# A nanobody at the surface of a ParE toxin

The starting design is a 119-residue nanobody whose three binding loops sit against the ParE toxin of a Sphingobacteriaceae parDE type II toxin-antitoxin system. Every complex here is modelled, and every binding outcome is predicted rather than measured.

Target sequence: MEIVVRFHPSVLLYLNELVDVLFYENYFSIRESAIDYVTRLIDTVERKIGKAQYHIAPKVIAHRGSWFIHFNISQKTTWYFLFEKSGNHYLITYVFNNYSKEAQNLNL

Starting design: EVQLVESGGGLVQPGGSLTLSCAASGSISNLYEVAWYRQAPGKKRELVAGIKKYGSTDYMDSVKGRFTISRDNAKNSVYLQMNSLRAEDTAVYYCAAKTVETVNGPGYWGQGTLVTVSS

Predicted structure:
Amino acid sequence: MEIVVRFHPSVLLYLNELVDVLFYENYFSIRESAIDYVTRLIDTVERKIGKAQYHIAPKVIAHRGSWFIHFNISQKTTWYFLFEKSGNHYLITYVFNNYSKEAQNLNL
Amino acid sequence: EVQLVESGGGLVQPGGSLTLSCAASGSISNLYEVAWYRQAPGKKRELVAGIKKYGSTDYMDSVKGRFTISRDNAKNSVYLQMNSLRAEDTAVYYCAAKTVETVNGPGYWGQGTLVTVSS
């Protein structure tokens, strides 16, 4: 059965703003590279969410989503995506990385 | 902004083949996914095949083994090779694209090209 993945508008906004952050804060010298990085995040979520081991969200962040997956695109940055699921449908509801206040509040 | 132009539609007999082309006005390497949809009279538009930036493909069940989607970054185009065509494949075929901003559903659509499979 084929899975369906959708992204909450707030997550899409975060990801689109991330392109600008990555470029304007000099993580990448050209904007196309920042777009490629964010595109890899989206592709990785879609490849892994139906197949990877996922975890119950800790109580402090459970209001953002019931479950989460995590992965690295680069060696130092771990990305966390929270989601809700119903059958083969997944809604991505929240995103942060290991350098965010959310990760610090969760001792990640 | 992305503009998409389809070509290659036409009349073909059952068992025949056609190649549809989708030319993009911007670089297709920046598109998250390019896909073909089709809509037959009286039916809902349905996803036929898609190809993602990094090469993974997906097909609706009824076209698997008969249709092949491919991309050519140098020609800035995506192709749908349709073999062993059947009357049920008769439809207007649309090229559609997703960007990082439109991942939940295509944000850009072509005008469509008609494929008729008939004796």

Numbering runs sequentially along each chain, not by an antibody scheme, and residues belong to the binder unless marked as the target's.

In CDR1, N30 touches target E32, while Y32 lies against target T39, I42, D43 and E46, hydrogen-bonding to the last. In CDR2, K52 and K53 form salt bridges with target E46 and D36 respectively. Y54 hydrogen-bonds to target D36 and rests on target T39, R40 and D43. In CDR3, V100 meets target V38 and I42, E101 meets target N16, and V103 meets target F7 and I42. N104 lies along the target strand at R6 and F7, hydrogen-bonding to each.

## CDR3 and its neighbouring loops

Is predicted binding diminished by changing Y to K at position 54 and V to Y at position 100?

Result: Yes, greatly diminished. The mutant cannot be placed reliably on the target. Losing the Y54 ring or crowding target V38 and I42 could each be responsible. The start remains the working design.

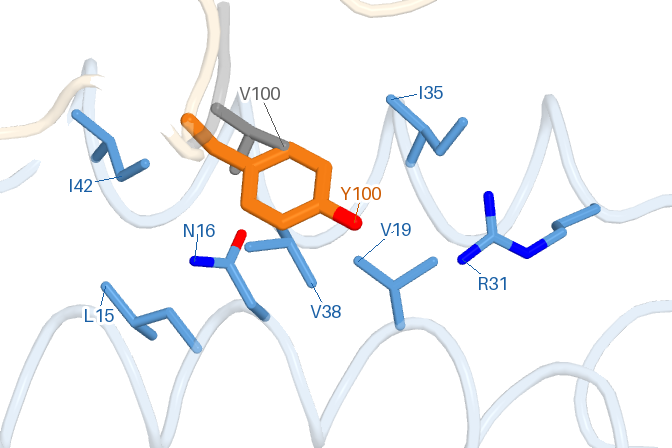
V to Y at position 100, overlaid on the earlier pose near target V38 and I42, with the old side chain gray, the new one orange and target residues blue. The close-ups each come from a single predicted structure, whose polar contacts are dashed; the text goes by what most predictions agree on, which may be fewer bonds.

Would the mutant with V to T at position 100 be expected to bind less well than the working design?

Result: Yes, weaker binding is predicted, and the mutant's placement is uncertain. Threonine is about valine's size but trades a methyl for a hydroxyl, which suggests that target V38 and I42 prefer a nonpolar partner.

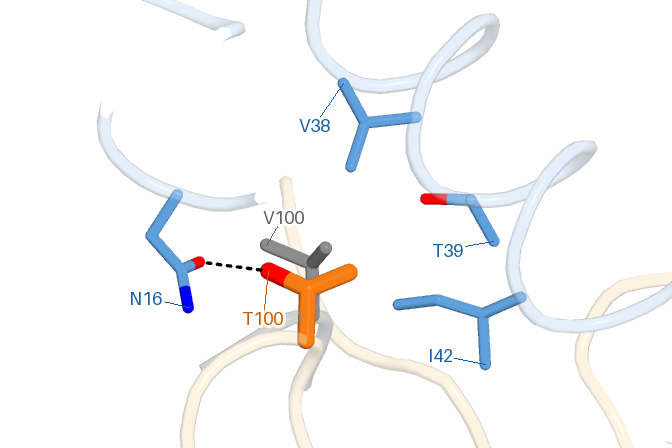
V to T at position 100, beside target V38, T39 and I42.

Does changing S to K at position 29 and V to Q at position 100 weaken predicted binding?

Result: Yes, sharply, and no dependable binding arrangement emerges. S29 only grazes target E32, so putting a polar amide at valine's hydrophobic contact seems the likelier cause, though the changes are not separated.

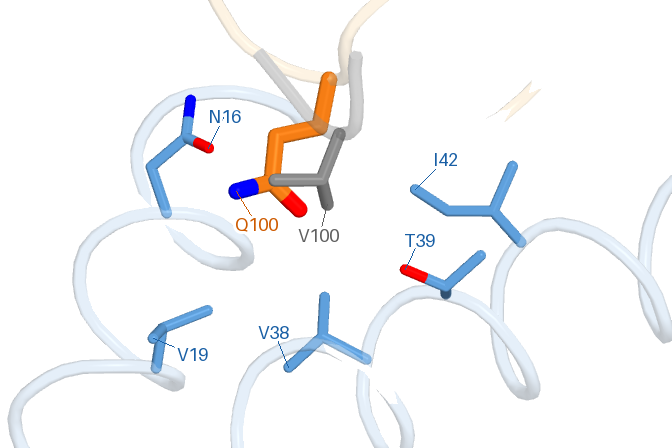
V to Q at position 100, overlaid on the earlier pose near target N16, V38 and I42.

Is modelled binding diminished by K to S at position 53 together with N to W at position 104?

Result: Yes, severely, leaving no trustworthy model of the complex. Serine cannot form the salt bridge to target D36, and tryptophan replaces a small amide beside target R6 and F7. This pair alone cannot apportion the loss.

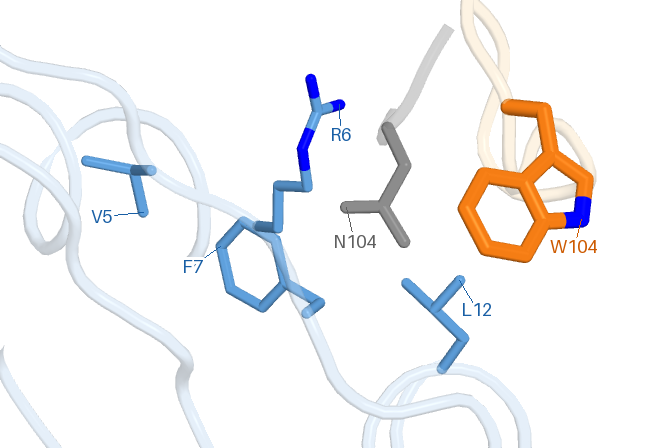
N to W at position 104, overlaid on the earlier pose near target V5, R6 and F7.

Would the mutant with only N to W at position 104 be expected to bind less well than the working design?

Result: Yes, much weaker binding is predicted, even with K53 intact. The mutant finds no convincing position. The large indole probably cannot fit where asparagine hydrogen-bonds to the backbone of target F7.

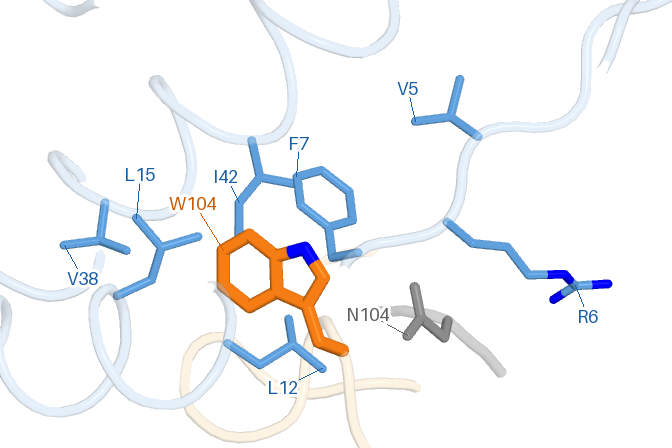
N to W at position 104, overlaid on the earlier pose near target R6, F7 and L12.

Does N to Q at position 104 weaken predicted binding?

Result: Yes, by a wide margin, and the new contacts cannot be read reliably. Glutamine keeps the amide but adds a methylene, so bonding to the target strand appears to depend on reach.

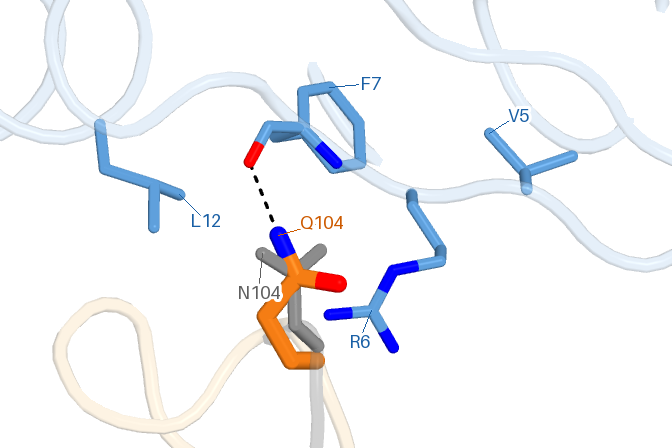
N to Q at position 104, beside target R6 and F7.

Is predicted binding diminished by E to Q at position 101?

Result: No, it is essentially undiminished. Either side chain rests against target N16, suggesting that the negative charge matters little here. With no clear gain, the working design keeps E101.

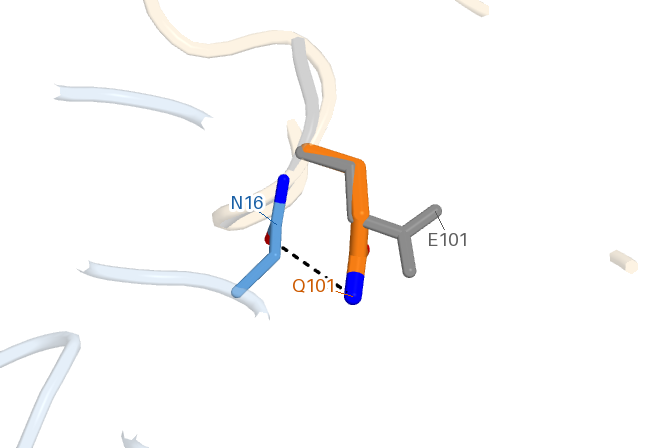
E to Q at position 101, beside target N16.

## CDR1 and CDR3 along the target helices

Would the mutant with S to P at position 29 and N to E at position 30 be expected to bind less well?

Result: Yes, far weaker binding is predicted, with no well-defined placement. Both original residues lie by target E32. Glutamate could repel that acid, and proline could distort the loop, but neither effect is isolated.

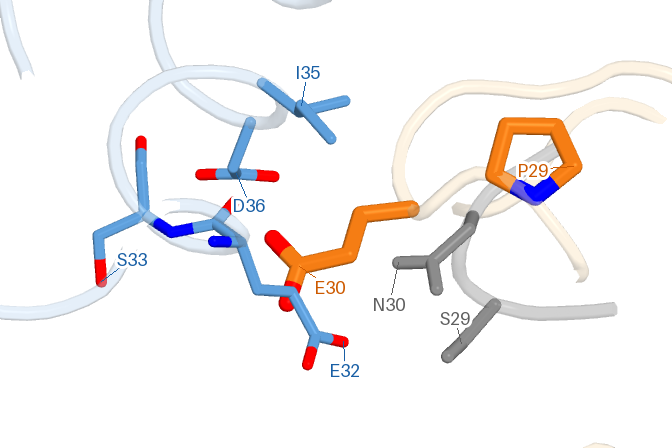
S to P at position 29 and N to E at position 30, overlaid on the earlier pose near target E32 and D36.

Does V to I at position 100 weaken predicted binding?

Result: No, it greatly strengthens it in the model. Isoleucine keeps the contacts with target V38 and I42, reaches target N16 and T39, and hydrogen-bonds through its own backbone to target N16. Its extra carbon plausibly fills space between the helices while staying nonpolar. This mutant becomes the working design.

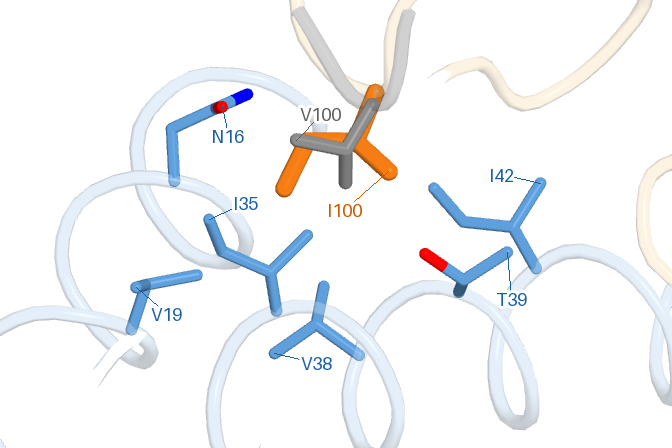
V to I at position 100, among target N16, V38, T39 and I42.

## CDR2 and the charged helix face

Is predicted binding diminished by Y to F at position 54 with S to R at position 56?

Result: No, it is enhanced. F54 gives up hydrogen bonding to target D36 but keeps its ring against target T39, R40 and D43. Where serine has no steady partner, R56 forms salt bridges with target D43 and E46 and leans on target R47. The charge pairing may explain the gain, although neither change is tested alone. Both join the working design.

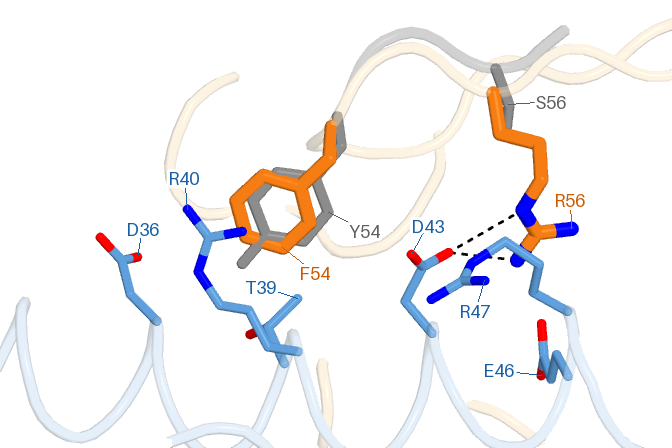
Y to F at position 54 and S to R at position 56, beside target R40, D43, E46 and R47.

## CDR3 at the target strand

Would the mutant with N to D at position 104 be expected to bind less well than the working design?

Result: Yes, much weaker binding is predicted. Aspartate merely brushes target R6, and the hydrogen bonds to the strand disappear. It matches asparagine in size but is charged and lacks the amide NH2, so the site probably needs a hydrogen-bond donor.

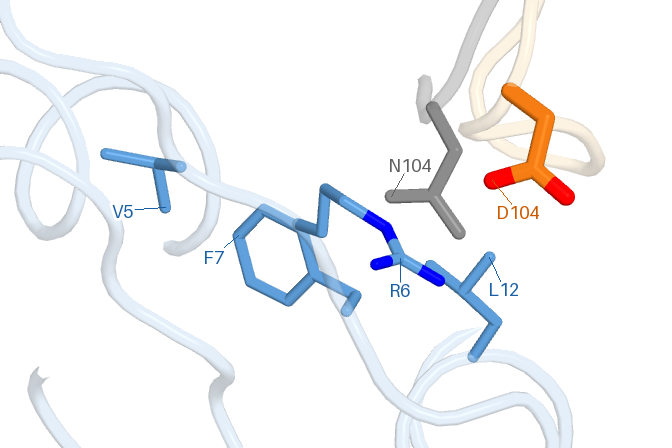
N to D at position 104, beside target R6 and F7.

Does N to Y at position 104 weaken predicted binding?

Result: Yes, drastically, and the model settles on no credible arrangement. Tyrosine can donate a hydrogen bond, but its ring presumably holds that donor too far out to meet the backbone of target F7.

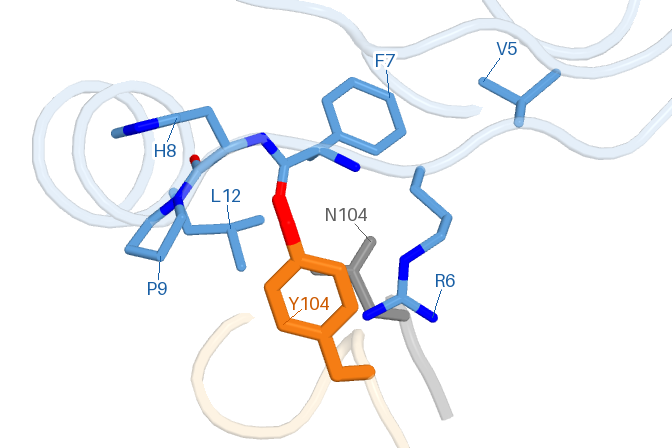
N to Y at position 104, beside target R6, F7, H8 and P9.

## The loops around the central helix contact

Is predicted binding diminished by K to G at position 53?

Result: No, it is enhanced. Glycine gives up lysine's salt bridge to target D36 and its contact with target T39. Elsewhere, N30 gains contact with target I35, K52 with target D43, and Y32 hydrogen-bonds to the backbone of target D43. Meanwhile K52 and R56 lose their salt bridges to target E46, and I100 loses its hydrogen bond to target N16. These trades do not clearly explain the gain, though glycine may let the loop settle more comfortably. G53 joins the working design.

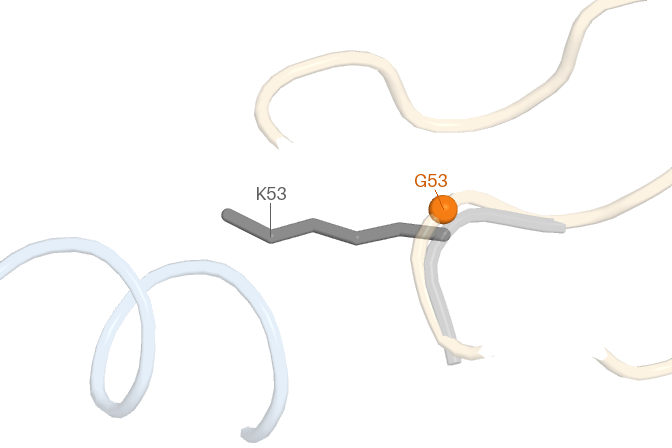
K to G at position 53, with the old binder overlaid on the new pose and no target residue near enough to draw.

Would the mutant with Y to R at position 32 and N to L at position 104 be expected to bind less well?

Result: Yes, far weaker binding is predicted. R32 still touches target T39 and I42 and forms a salt bridge with target D43, but loses tyrosine's hydrogen bonds to target E46 and the D43 backbone. L104 touches target R6 but cannot reproduce the side-chain bond to target F7. Nearby contacts also shift, with F54 leaving target T39. Either change could account for the loss.

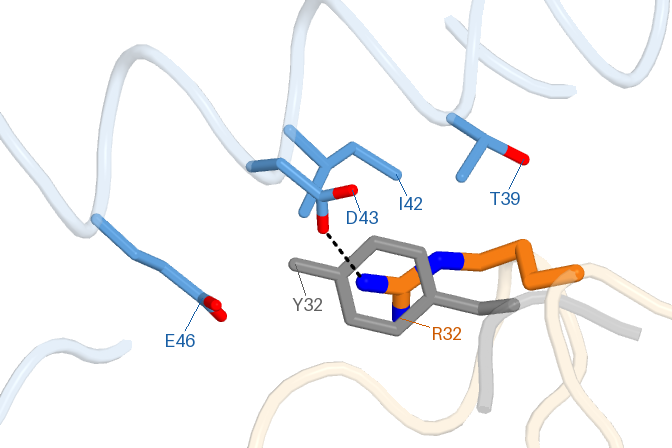
Y to R at position 32, beside target T39, I42, D43 and E46.

Does changing F to H at position 54 and R to N at position 56 weaken predicted binding?

Result: Yes, it does. H54 keeps the ring's contacts, N56 still touches target R47, and each hydrogen-bonds to target D43. Those bonds may not repay the loss of arginine's salt bridge to that acid, or the more polar ring may suit the surface less well.

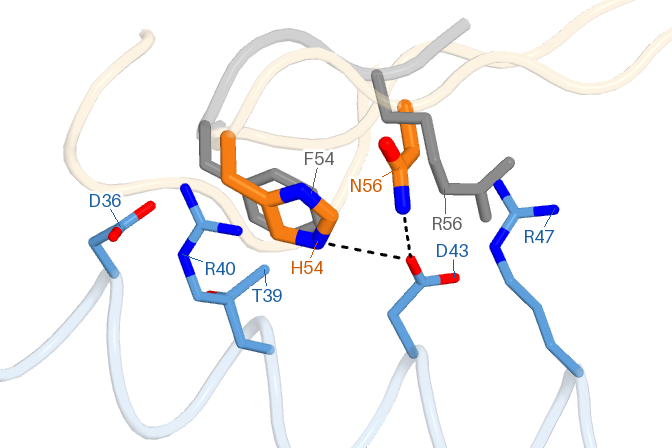
F to H at position 54 and R to N at position 56, beside target R40, D43 and R47.

Is predicted binding diminished by Y to W at position 32?

Result: Yes, greatly diminished. Tryptophan stays against target T39 and I42 but loses the contacts and hydrogen bonds with target D43 and E46. N30, I100 and V103 also part from target I35, L15 and I42 respectively. The larger ring lacks tyrosine's hydroxyl and may unseat the neighbouring residues.

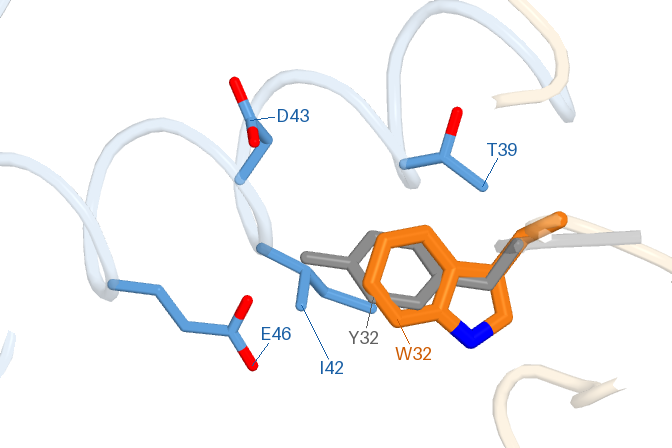
Y to W at position 32, beside target T39, I42, D43 and E46.

Would the mutant with Y to L at position 32 and I to Y at position 100 be expected to bind less well?

Result: Yes, much weaker binding is predicted, and the mutant's position is unresolved. Leucine has no hydroxyl to offer target D43 and E46, while tyrosine may overfill the space I100 occupies among target L15, N16, V38, T39 and I42. Their separate effects are unknown.

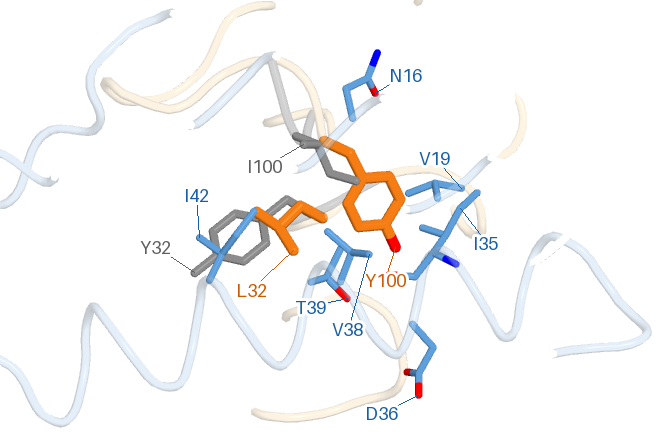
Y to L at position 32 and I to Y at position 100, overlaid on the earlier pose near target N16, V38, T39 and I42.

## The whole interface

The best design in the series carries K to G at position 53, Y to F at position 54, S to R at position 56 and V to I at position 100. It is predicted to bind far better than the start, with a confidently modelled interface.

Final design: EVQLVESGGGLVQPGGSLTLSCAASGSISNLYEVAWYRQAPGKKRELVAGIKGFGRTDYMDSVKGRFTISRDNAKNSVYLQMNSLRAEDTAVYYCAAKTIETVNGPGYWGQGTLVTVSS

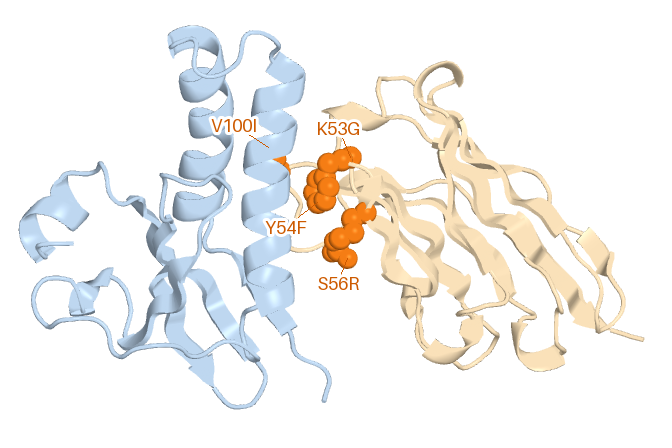
The final complex, with the target pale blue, the binder pale orange and side chains that differ from the start as orange spheres.

The predictions favor a hydrophobic centre bordered by precisely placed hydrogen bonds. At position 100 they prefer isoleucine, branched and nonpolar, against target V38 and I42, with V103 alongside covering target F7, L12 and I42. They favor asparagine at position 104, whose short, neutral amide meets the backbone of target F7, and tyrosine at position 32, which offers the helix both a ring and a hydroxyl.

In CDR2, the predictions favor glycine at position 53 and the pairing of a nonpolar ring at position 54 with arginine at position 56. In the final model, both K52 and R56 form salt bridges with target D43. Position 101 accepts glutamate or glutamine.

The predictions disfavor every tested replacement of N104, tryptophan at position 32 and a polar side chain at position 100. On the less direct evidence of paired changes, they also argue against a bulky ring at position 100, and against proline with an added acid in CDR1 near target E32.